# Designing a nanobody against an ANTAR domain-containing protein

The target is an ANTAR domain-containing protein from Mesorhizobium.

Target sequence, possibly a single domain of the protein: MSHEVEERRLEMLIEQYVEVRKKRHDVVSVRQAASAVLTVMKACPVSRSELNDMIAASAVAHGLGVAFDAQQSPPQFSISR

Starting nanobody, numbered sequentially along the chain: EVQLLESGGGLVQPGGSLRLSCAASGRTDSIVLWGWFRQAPGKGREFVATIAAKYDGTYYGDSVKGRFTISRDNSKNTAYLQMNSLRAEDTAVYYCAASVDRYRLGLGEKYYAYWGQGTQVTVSS

Computed backbone of the complex, before any changes:
Amino acid sequence: MSHEVEERRLEMLIEQYVEVRKKRHDVVSVRQAASAVLTVMKACPVSRSELNDMIAASAVAHGLGVAFDAQQSPPQFSISR
Amino acid sequence: EVQLLESGGGLVQPGGSLRLSCAASGRTDSIVLWGWFRQAPGKGREFVATIAAKYDGTYYGDSVKGRFTISRDNSKNTAYLQMNSLRAEDTAVYYCAASVDRYRLGLGEKYYAYWGQGTQVTVSS
């Protein structure tokens, strides 16, 4: 129950992060997103690998690209042809 | 509420190609992500690929990147997996999956609420 509550909070935080990026960018940096989430959330209920996967899935679900690059502000480009 | 049915599996030679299909019925408008997973004998279920139902975004597992292409046709409520340059290690039961909760997203199997029965793909010379 406590773990389930923490996972729900994590899911909502990822959604909020990705929604903001939807308006300004068409690529989500998994590394930056994970760092931002962990800054806000003291106790992450999932492994770093699972956190990265959750971010990637959310970005895809919102029509955004996924990058694992350490670089900030990737060039704008379409992920579809 | 969502029913998924895979087809297109079979026996193929190394280097060959197959195209899997996954037809959805029921509340198909609730699908957020389509997913393909696979399970080789004696192994856990492995993420293969995902595509958004309403956008063109895709994501691939490292072992299939560059060889497999996921697509969808919303007018037919169907997702596809085009598998090229097949190898023996691609031998597995392939499962179609659907995520229906936009607030509970991930690449692991626990994030997909609905599953097909699987279709066997065998890559053998």

All structures and binding changes here are computed predictions, not measurements.

## 1. L33E and D56S

Is there any binding penalty from L33E in CDR1 with D56S in CDR2?

Prediction: Yes, a large one. The nanobody's L33 rests against the target's A57, V60 and A61, while its D56 makes no lasting contact. The candidate cannot be placed reliably on the target. A charge on that nonpolar patch is a plausible cause, though the two substitutions are not separated.

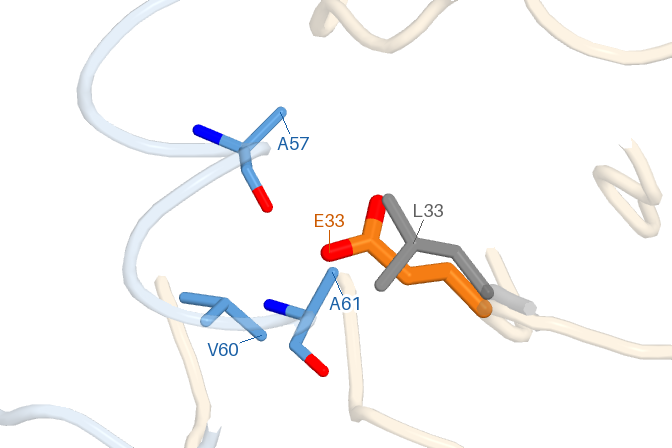
L33E beside target A57, V60 and A61, with the old side chain gray, the new one orange and the target's residues blue. These views use one predicted model apiece and draw its polar contacts as dashes; only those that persist from model to model count as bonds in the text.

## 2. L105I and G106Q

Which way does affinity move with L105I and G106Q in CDR3?

Prediction: Sharply downward. In the starting nanobody, L105 lies against target A57 and S58, and G106 grazes target D53, M54 and A57. No trustworthy binding arrangement emerges afterward. Isoleucine's branching or glutamine's bulk may fit poorly so close to the target helix.

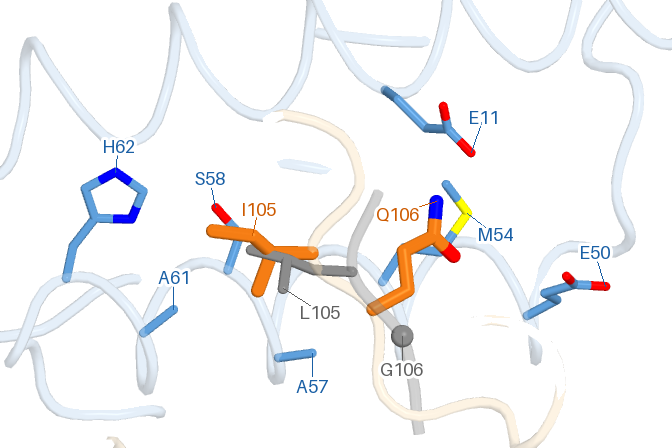
L105I and G106Q, overlaid on the earlier design's pose, near target M54, A57 and S58.

## 3. D56K and G106H

How does the candidate with D56K and G106H compare with the best design so far?

Prediction: It falls short. Nanobody position 56 still has no stable partner. H106 presses against target D53 and M54, but the nanobody's K110 and Y111 lose their polar bonds to target E50, and its Y103 leaves target E15. Enlarging the glycine may displace the rest of CDR3.

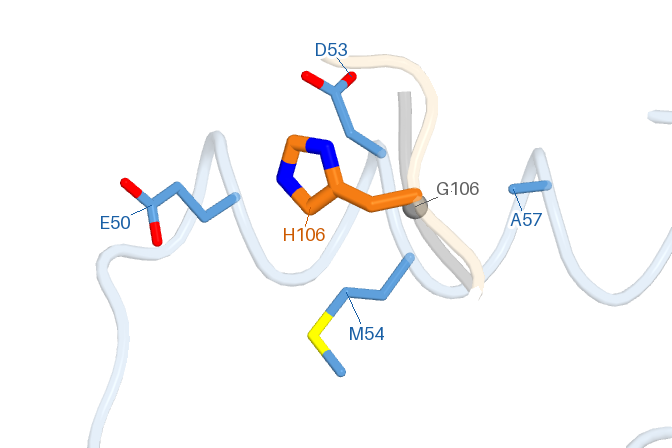
G106H with target E50, D53, M54 and A57.

## 4. Y55S and T58N

Do Y55S and T58N in CDR2 carry a binding penalty?

Prediction: None, and no bonus either. The nanobody's Y55 hydrogen-bonds to target K22 and covers target A61, H62 and G63. Serine instead bonds to the backbone of A61 and G63, which may compensate for the missing ring. Either residue at nanobody position 58 only brushes target V60.

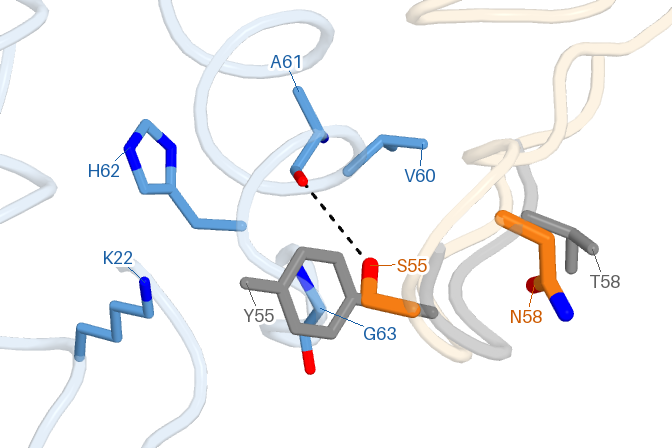
Y55S and T58N near target K22 and V60 through G63.

## 5. Y55W

In which direction does Y55W take affinity?

Prediction: Downward. Tryptophan stays against target H62 and G63, but trades the hydrogen bond to target K22 for one to the backbone of target A61. Serine, alongside T58N, also gives up K22 without a net cost, so awkward bulk is the likelier explanation.

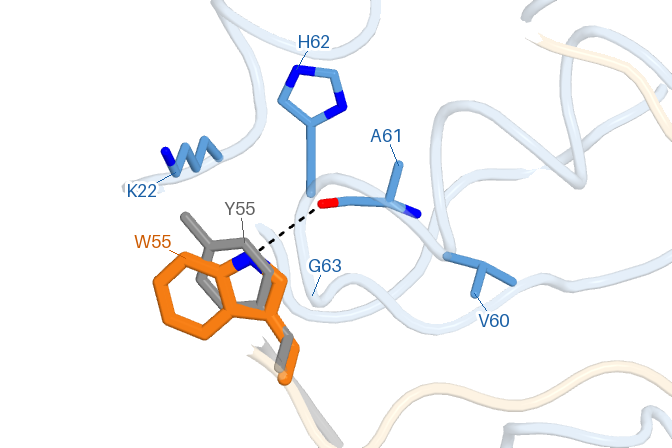
Y55W beside target K22, A61, H62 and G63.

## 6. T50R

How does T50R in CDR2 measure up against the best design so far?

Prediction: It falls far short. The nanobody's T50 makes only glancing contact with target V60, and with arginine there is no dependable picture of the complex. A long, charged side chain probably finds too little room beside this nonpolar surface.

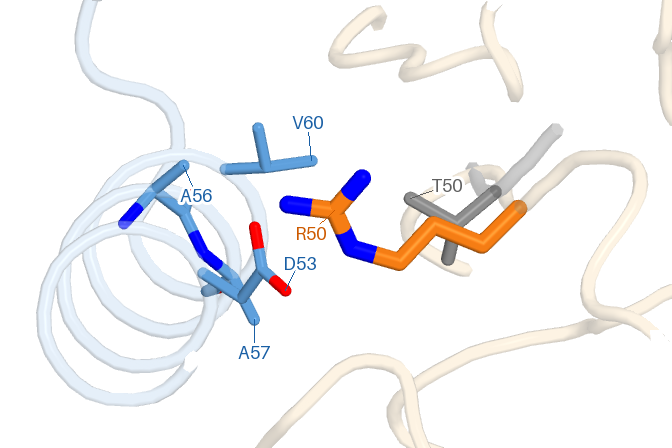
T50R with target D53, A56, A57 and V60.

## 7. G57P

Any binding penalty from G57P in CDR2?

Prediction: None; it is a bonus. Glycine hardly reaches target V60, whereas proline nestles against V60, G63 and L64, where the target helix gives way to a loop. The nanobody's L105 also reaches target A61, although its R102 loses a salt bridge to target E15. Added nonpolar contact or a stiffer loop may explain the gain. G57P is carried forward.

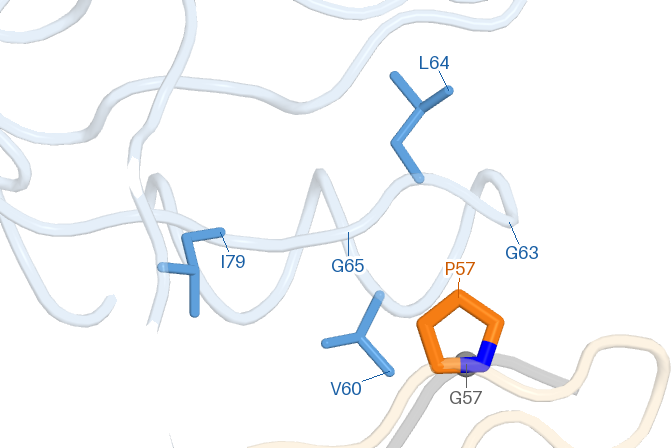
G57P near target V60, G63 and L64.

## 8. P57S and K110R

Where does affinity go with P57S in CDR2 and K110R in CDR3?

Prediction: Upward. Serine keeps contact with target V60 and G63 and adds a hydrogen bond to the V60 backbone, something proline's side chain cannot do. Arginine retains lysine's salt bridges to target E7 and E50. Either substitution could be responsible, and both enter the best design so far.

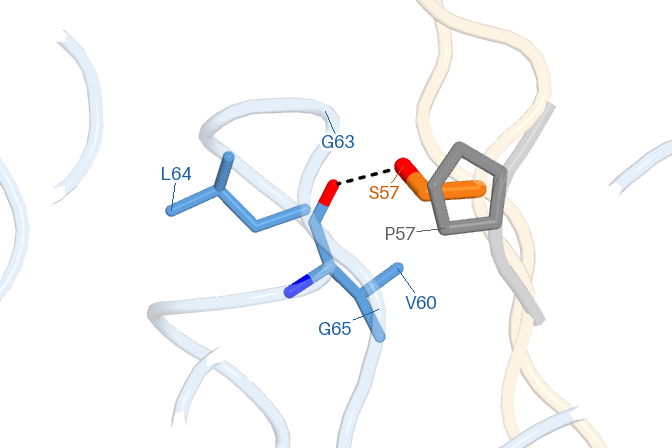
P57S beside target V60, G63, L64 and G65.

## 9. L107F

How does L107F in CDR3 compare with the best design so far?

Prediction: It is a close match. Phenylalanine keeps leucine's contacts with target D53 and A57 and extends to target A56, while the nanobody's T50 slips away from target V60. The ring seems to fit without adding much, and L107 stays.

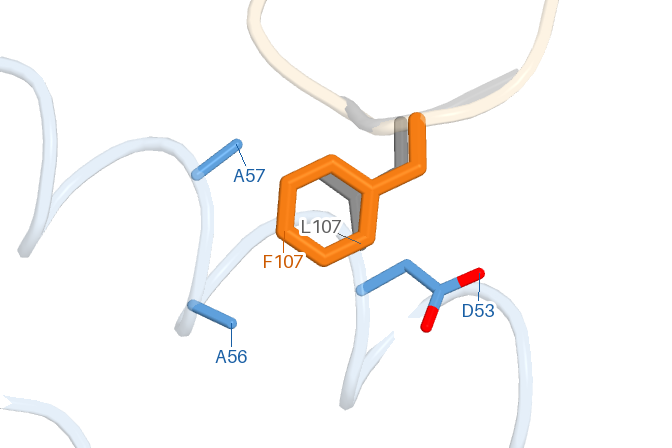
L107F with target D53, A56 and A57.

## 10. Y55W and Y111S

Is there a binding cost to Y55W together with Y111S in CDR3?

Prediction: Yes, a penalty. Tryptophan again bonds to the backbone of target A61. Serine loses both the hydrogen bond and the close contact that the nanobody's Y111 makes with target E50. Since Y55W is unfavorable alone, serine's share is uncertain.

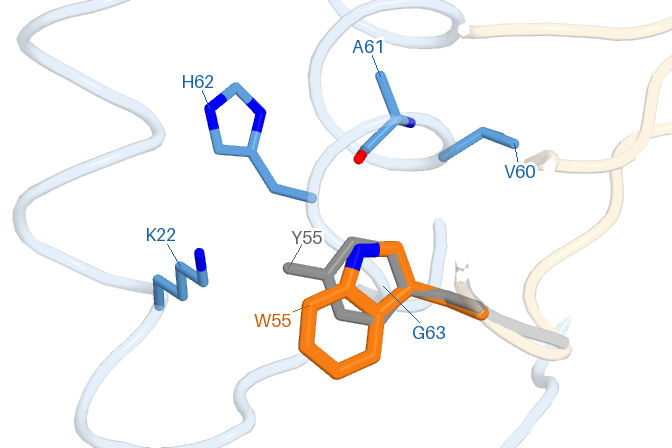
Y55W near target K22 and V60 through G63.

## 11. L33M and R110A

Which way do L33M and R110A shift affinity?

Prediction: Downward. Methionine covers the same target residues as leucine: A57, V60 and A61. Alanine gives up the salt bridges to target E7 and E50. That lost charge pairing is the more likely cause, although methionine is not tested alone.

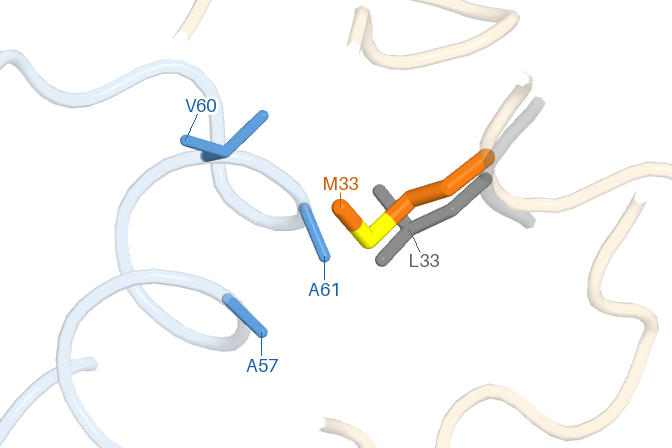
L33M beside target A57, V60 and A61.

## 12. Y103H and Y111F

How does the CDR3 pair Y103H and Y111F fare against the best design so far?

Prediction: It comes out ahead. Histidine hydrogen-bonds to target E15, which tyrosine only leans on. Phenylalanine, lacking a hydroxyl, gives up the bond to target E50 and settles against target M54. A polar partner for glutamate and a nonpolar one for methionine both make chemical sense, but the credit cannot be divided. Both are kept.

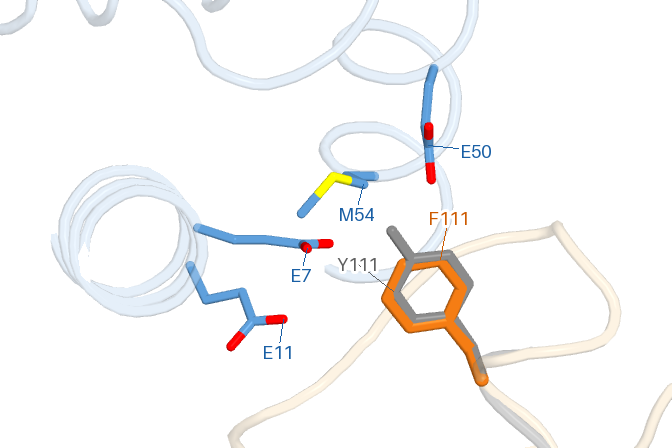
Y111F with target E7, E11, E50 and M54.

## 13. S99N and R102P

Does binding pay a price for S99N and R102P in CDR3?

Prediction: No, nor does it benefit. Nanobody position 99 has no persistent target contact either way, and position 102 only skims target E15. With the arginine's salt bridge already gone, there is probably little to lose. Neither substitution is kept.

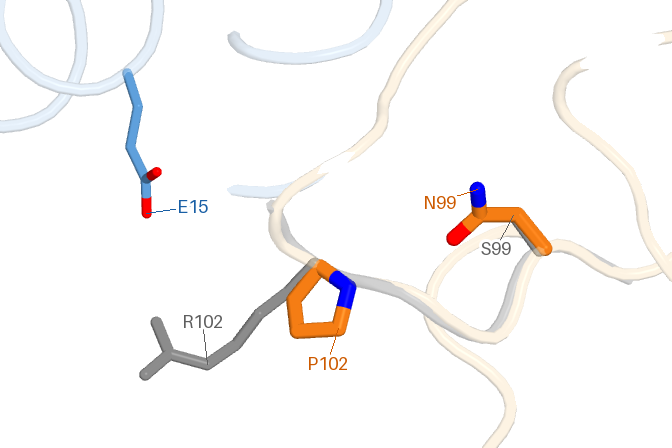
R102P and S99N with target E15.

## 14. Y59G and R110G

What happens to affinity with Y59G in CDR2 and R110G in CDR3?

Prediction: It drops steeply. The nanobody loses the tyrosine's contacts with target A56 and V66 and the arginine's salt bridges to target E7 and E50. New hydrogen bonds from its T58 and Y60 to target S80 and S78, respectively, apparently do not compensate. The glycines may also loosen the loops.

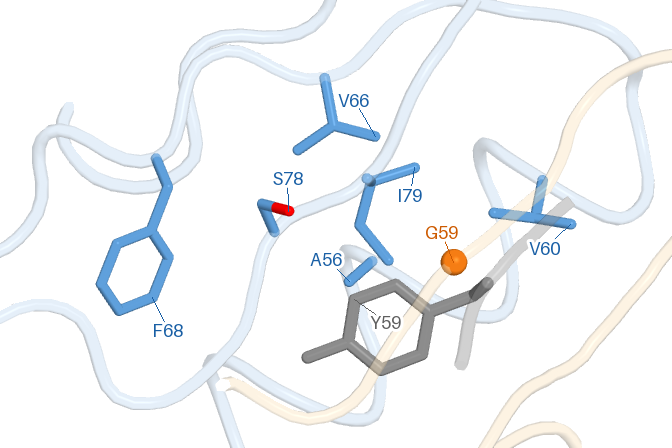
Y59G near target A56, V60, V66, S78 and I79.

## 15. V32I and L33E

Where do V32I and L33E in CDR1 stand relative to the best design so far?

Prediction: They fall short of it. Nanobody position 32 remains at the fringe of target A61. Glutamate touches target V60 and A61 and bonds to the latter's backbone, but loses target A57. Both candidates containing L33E do worse, suggesting that this patch disfavors an acidic partner.

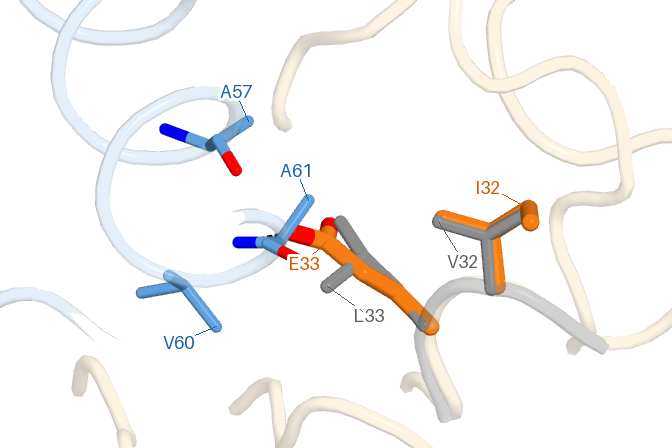
L33E and V32I beside target A57, V60 and A61.

## 16. G106Y

Any binding penalty from G106Y?

Prediction: Yes, a heavy one. Tyrosine lies against target M54 and hydrogen-bonds to target E7. Meanwhile, the nanobody's R110 loses its salt bridge to E7, its H103 loses the bond to target E15, and its R104 no longer rests on target E11. As with the other replacements for this glycine, the added bulk seems to disturb CDR3.

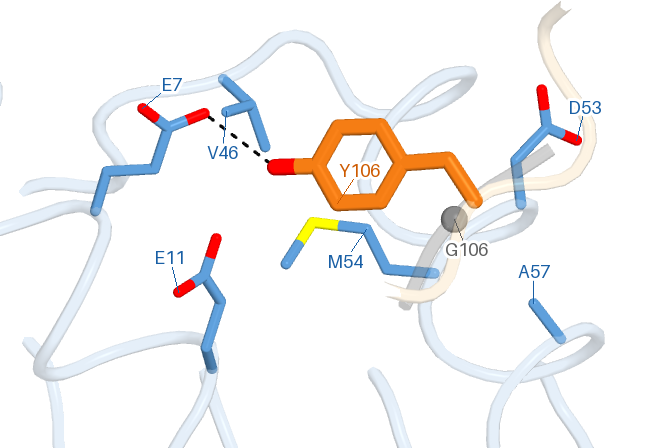
G106Y with target E7, E11, D53, M54 and A57.

## 17. D29S

Which direction does affinity take with D29S in CDR1?

Prediction: Neither; it stays about level. Aspartate and serine both lack a consistent target contact, which probably explains the indifference. D29 remains.

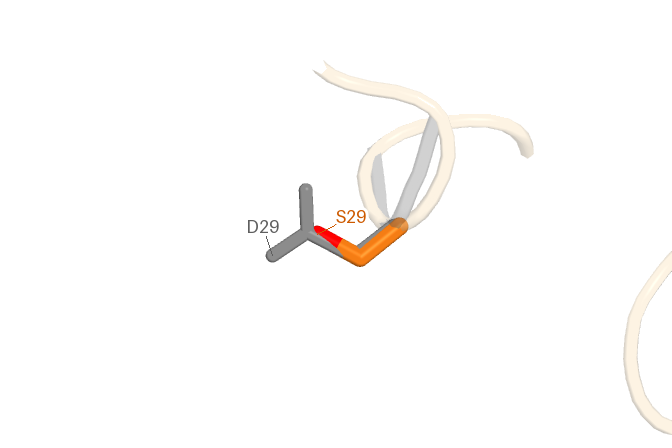
D29S, with no target residue near enough to draw.

## 18. Y59S and R102L

How does the candidate with Y59S and R102L compare with the best design so far?

Prediction: It matches closely. Serine gives up the tyrosine's contacts with target A56 and V66, and leucine only grazes target E15, A61 and H62. The ring therefore looks dispensable, which points to R110G or glycine's flexibility as the trouble in candidate 14. Neither substitution is adopted.

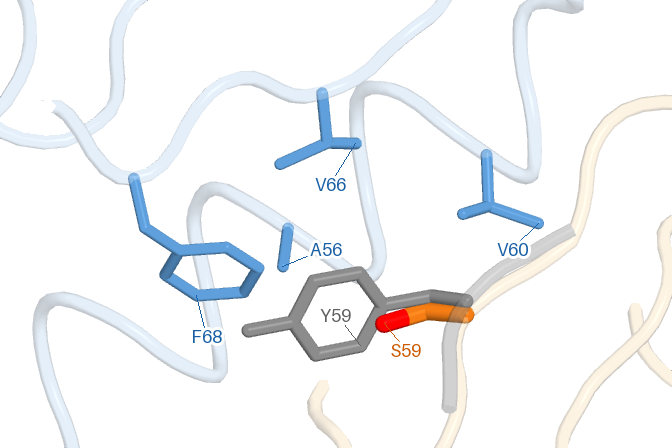
Y59S with target A56, V60, V66 and F68.

## The overall best design

Candidate 12 is the overall best, with predicted binding far better than the start. It carries G57S (by way of proline), Y103H, K110R and Y111F.

Final sequence: EVQLLESGGGLVQPGGSLRLSCAASGRTDSIVLWGWFRQAPGKGREFVATIAAKYDSTYYGDSVKGRFTISRDNSKNTAYLQMNSLRAEDTAVYYCAASVDRHRLGLGERFYAYWGQGTQVTVSS

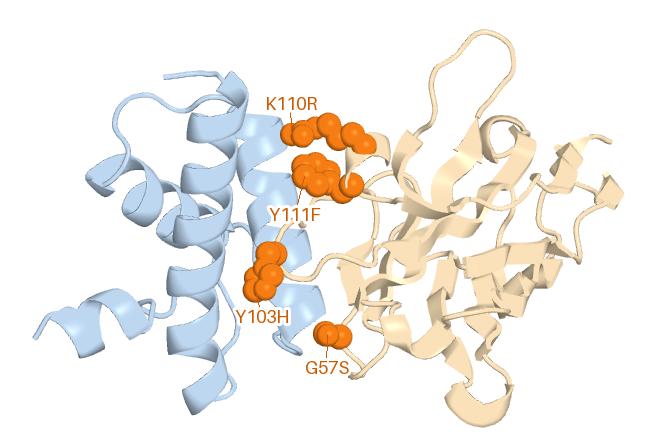
The final complex, with the target pale blue, the nanobody pale orange and side chains that differ from the start as orange spheres.

## What this target wants from a binder

The predictions favor nonpolar cover along the target helix from D53 to A61. The nanobody's L33, L105 and L107 surround target A57, its T50 and A52 meet target V60, and its F111 lies on target M54.

The target's glutamates favor positive charges and hydrogen-bond donors. Nanobody R110 pairs with target E7 and E50, nanobody R104 with target E11 (despite the nearby like charge of target R8), and nanobody H103 with target E15. Both candidates lacking a positive charge at 110 fare worse, though each carries a second substitution.

Where the target helix ends, the predictions favor proline over glycine at nanobody position 57, and serine does better still in combination with K110R. Nanobody position 55 accommodates tyrosine or, alongside T58N, serine.

On the nanobody, the predictions argue against glutamate at 33, arginine at 50, tryptophan at 55 and bulky replacements for G106. A larger side chain can make new contacts and still lower predicted affinity, apparently by costing its neighbors theirs.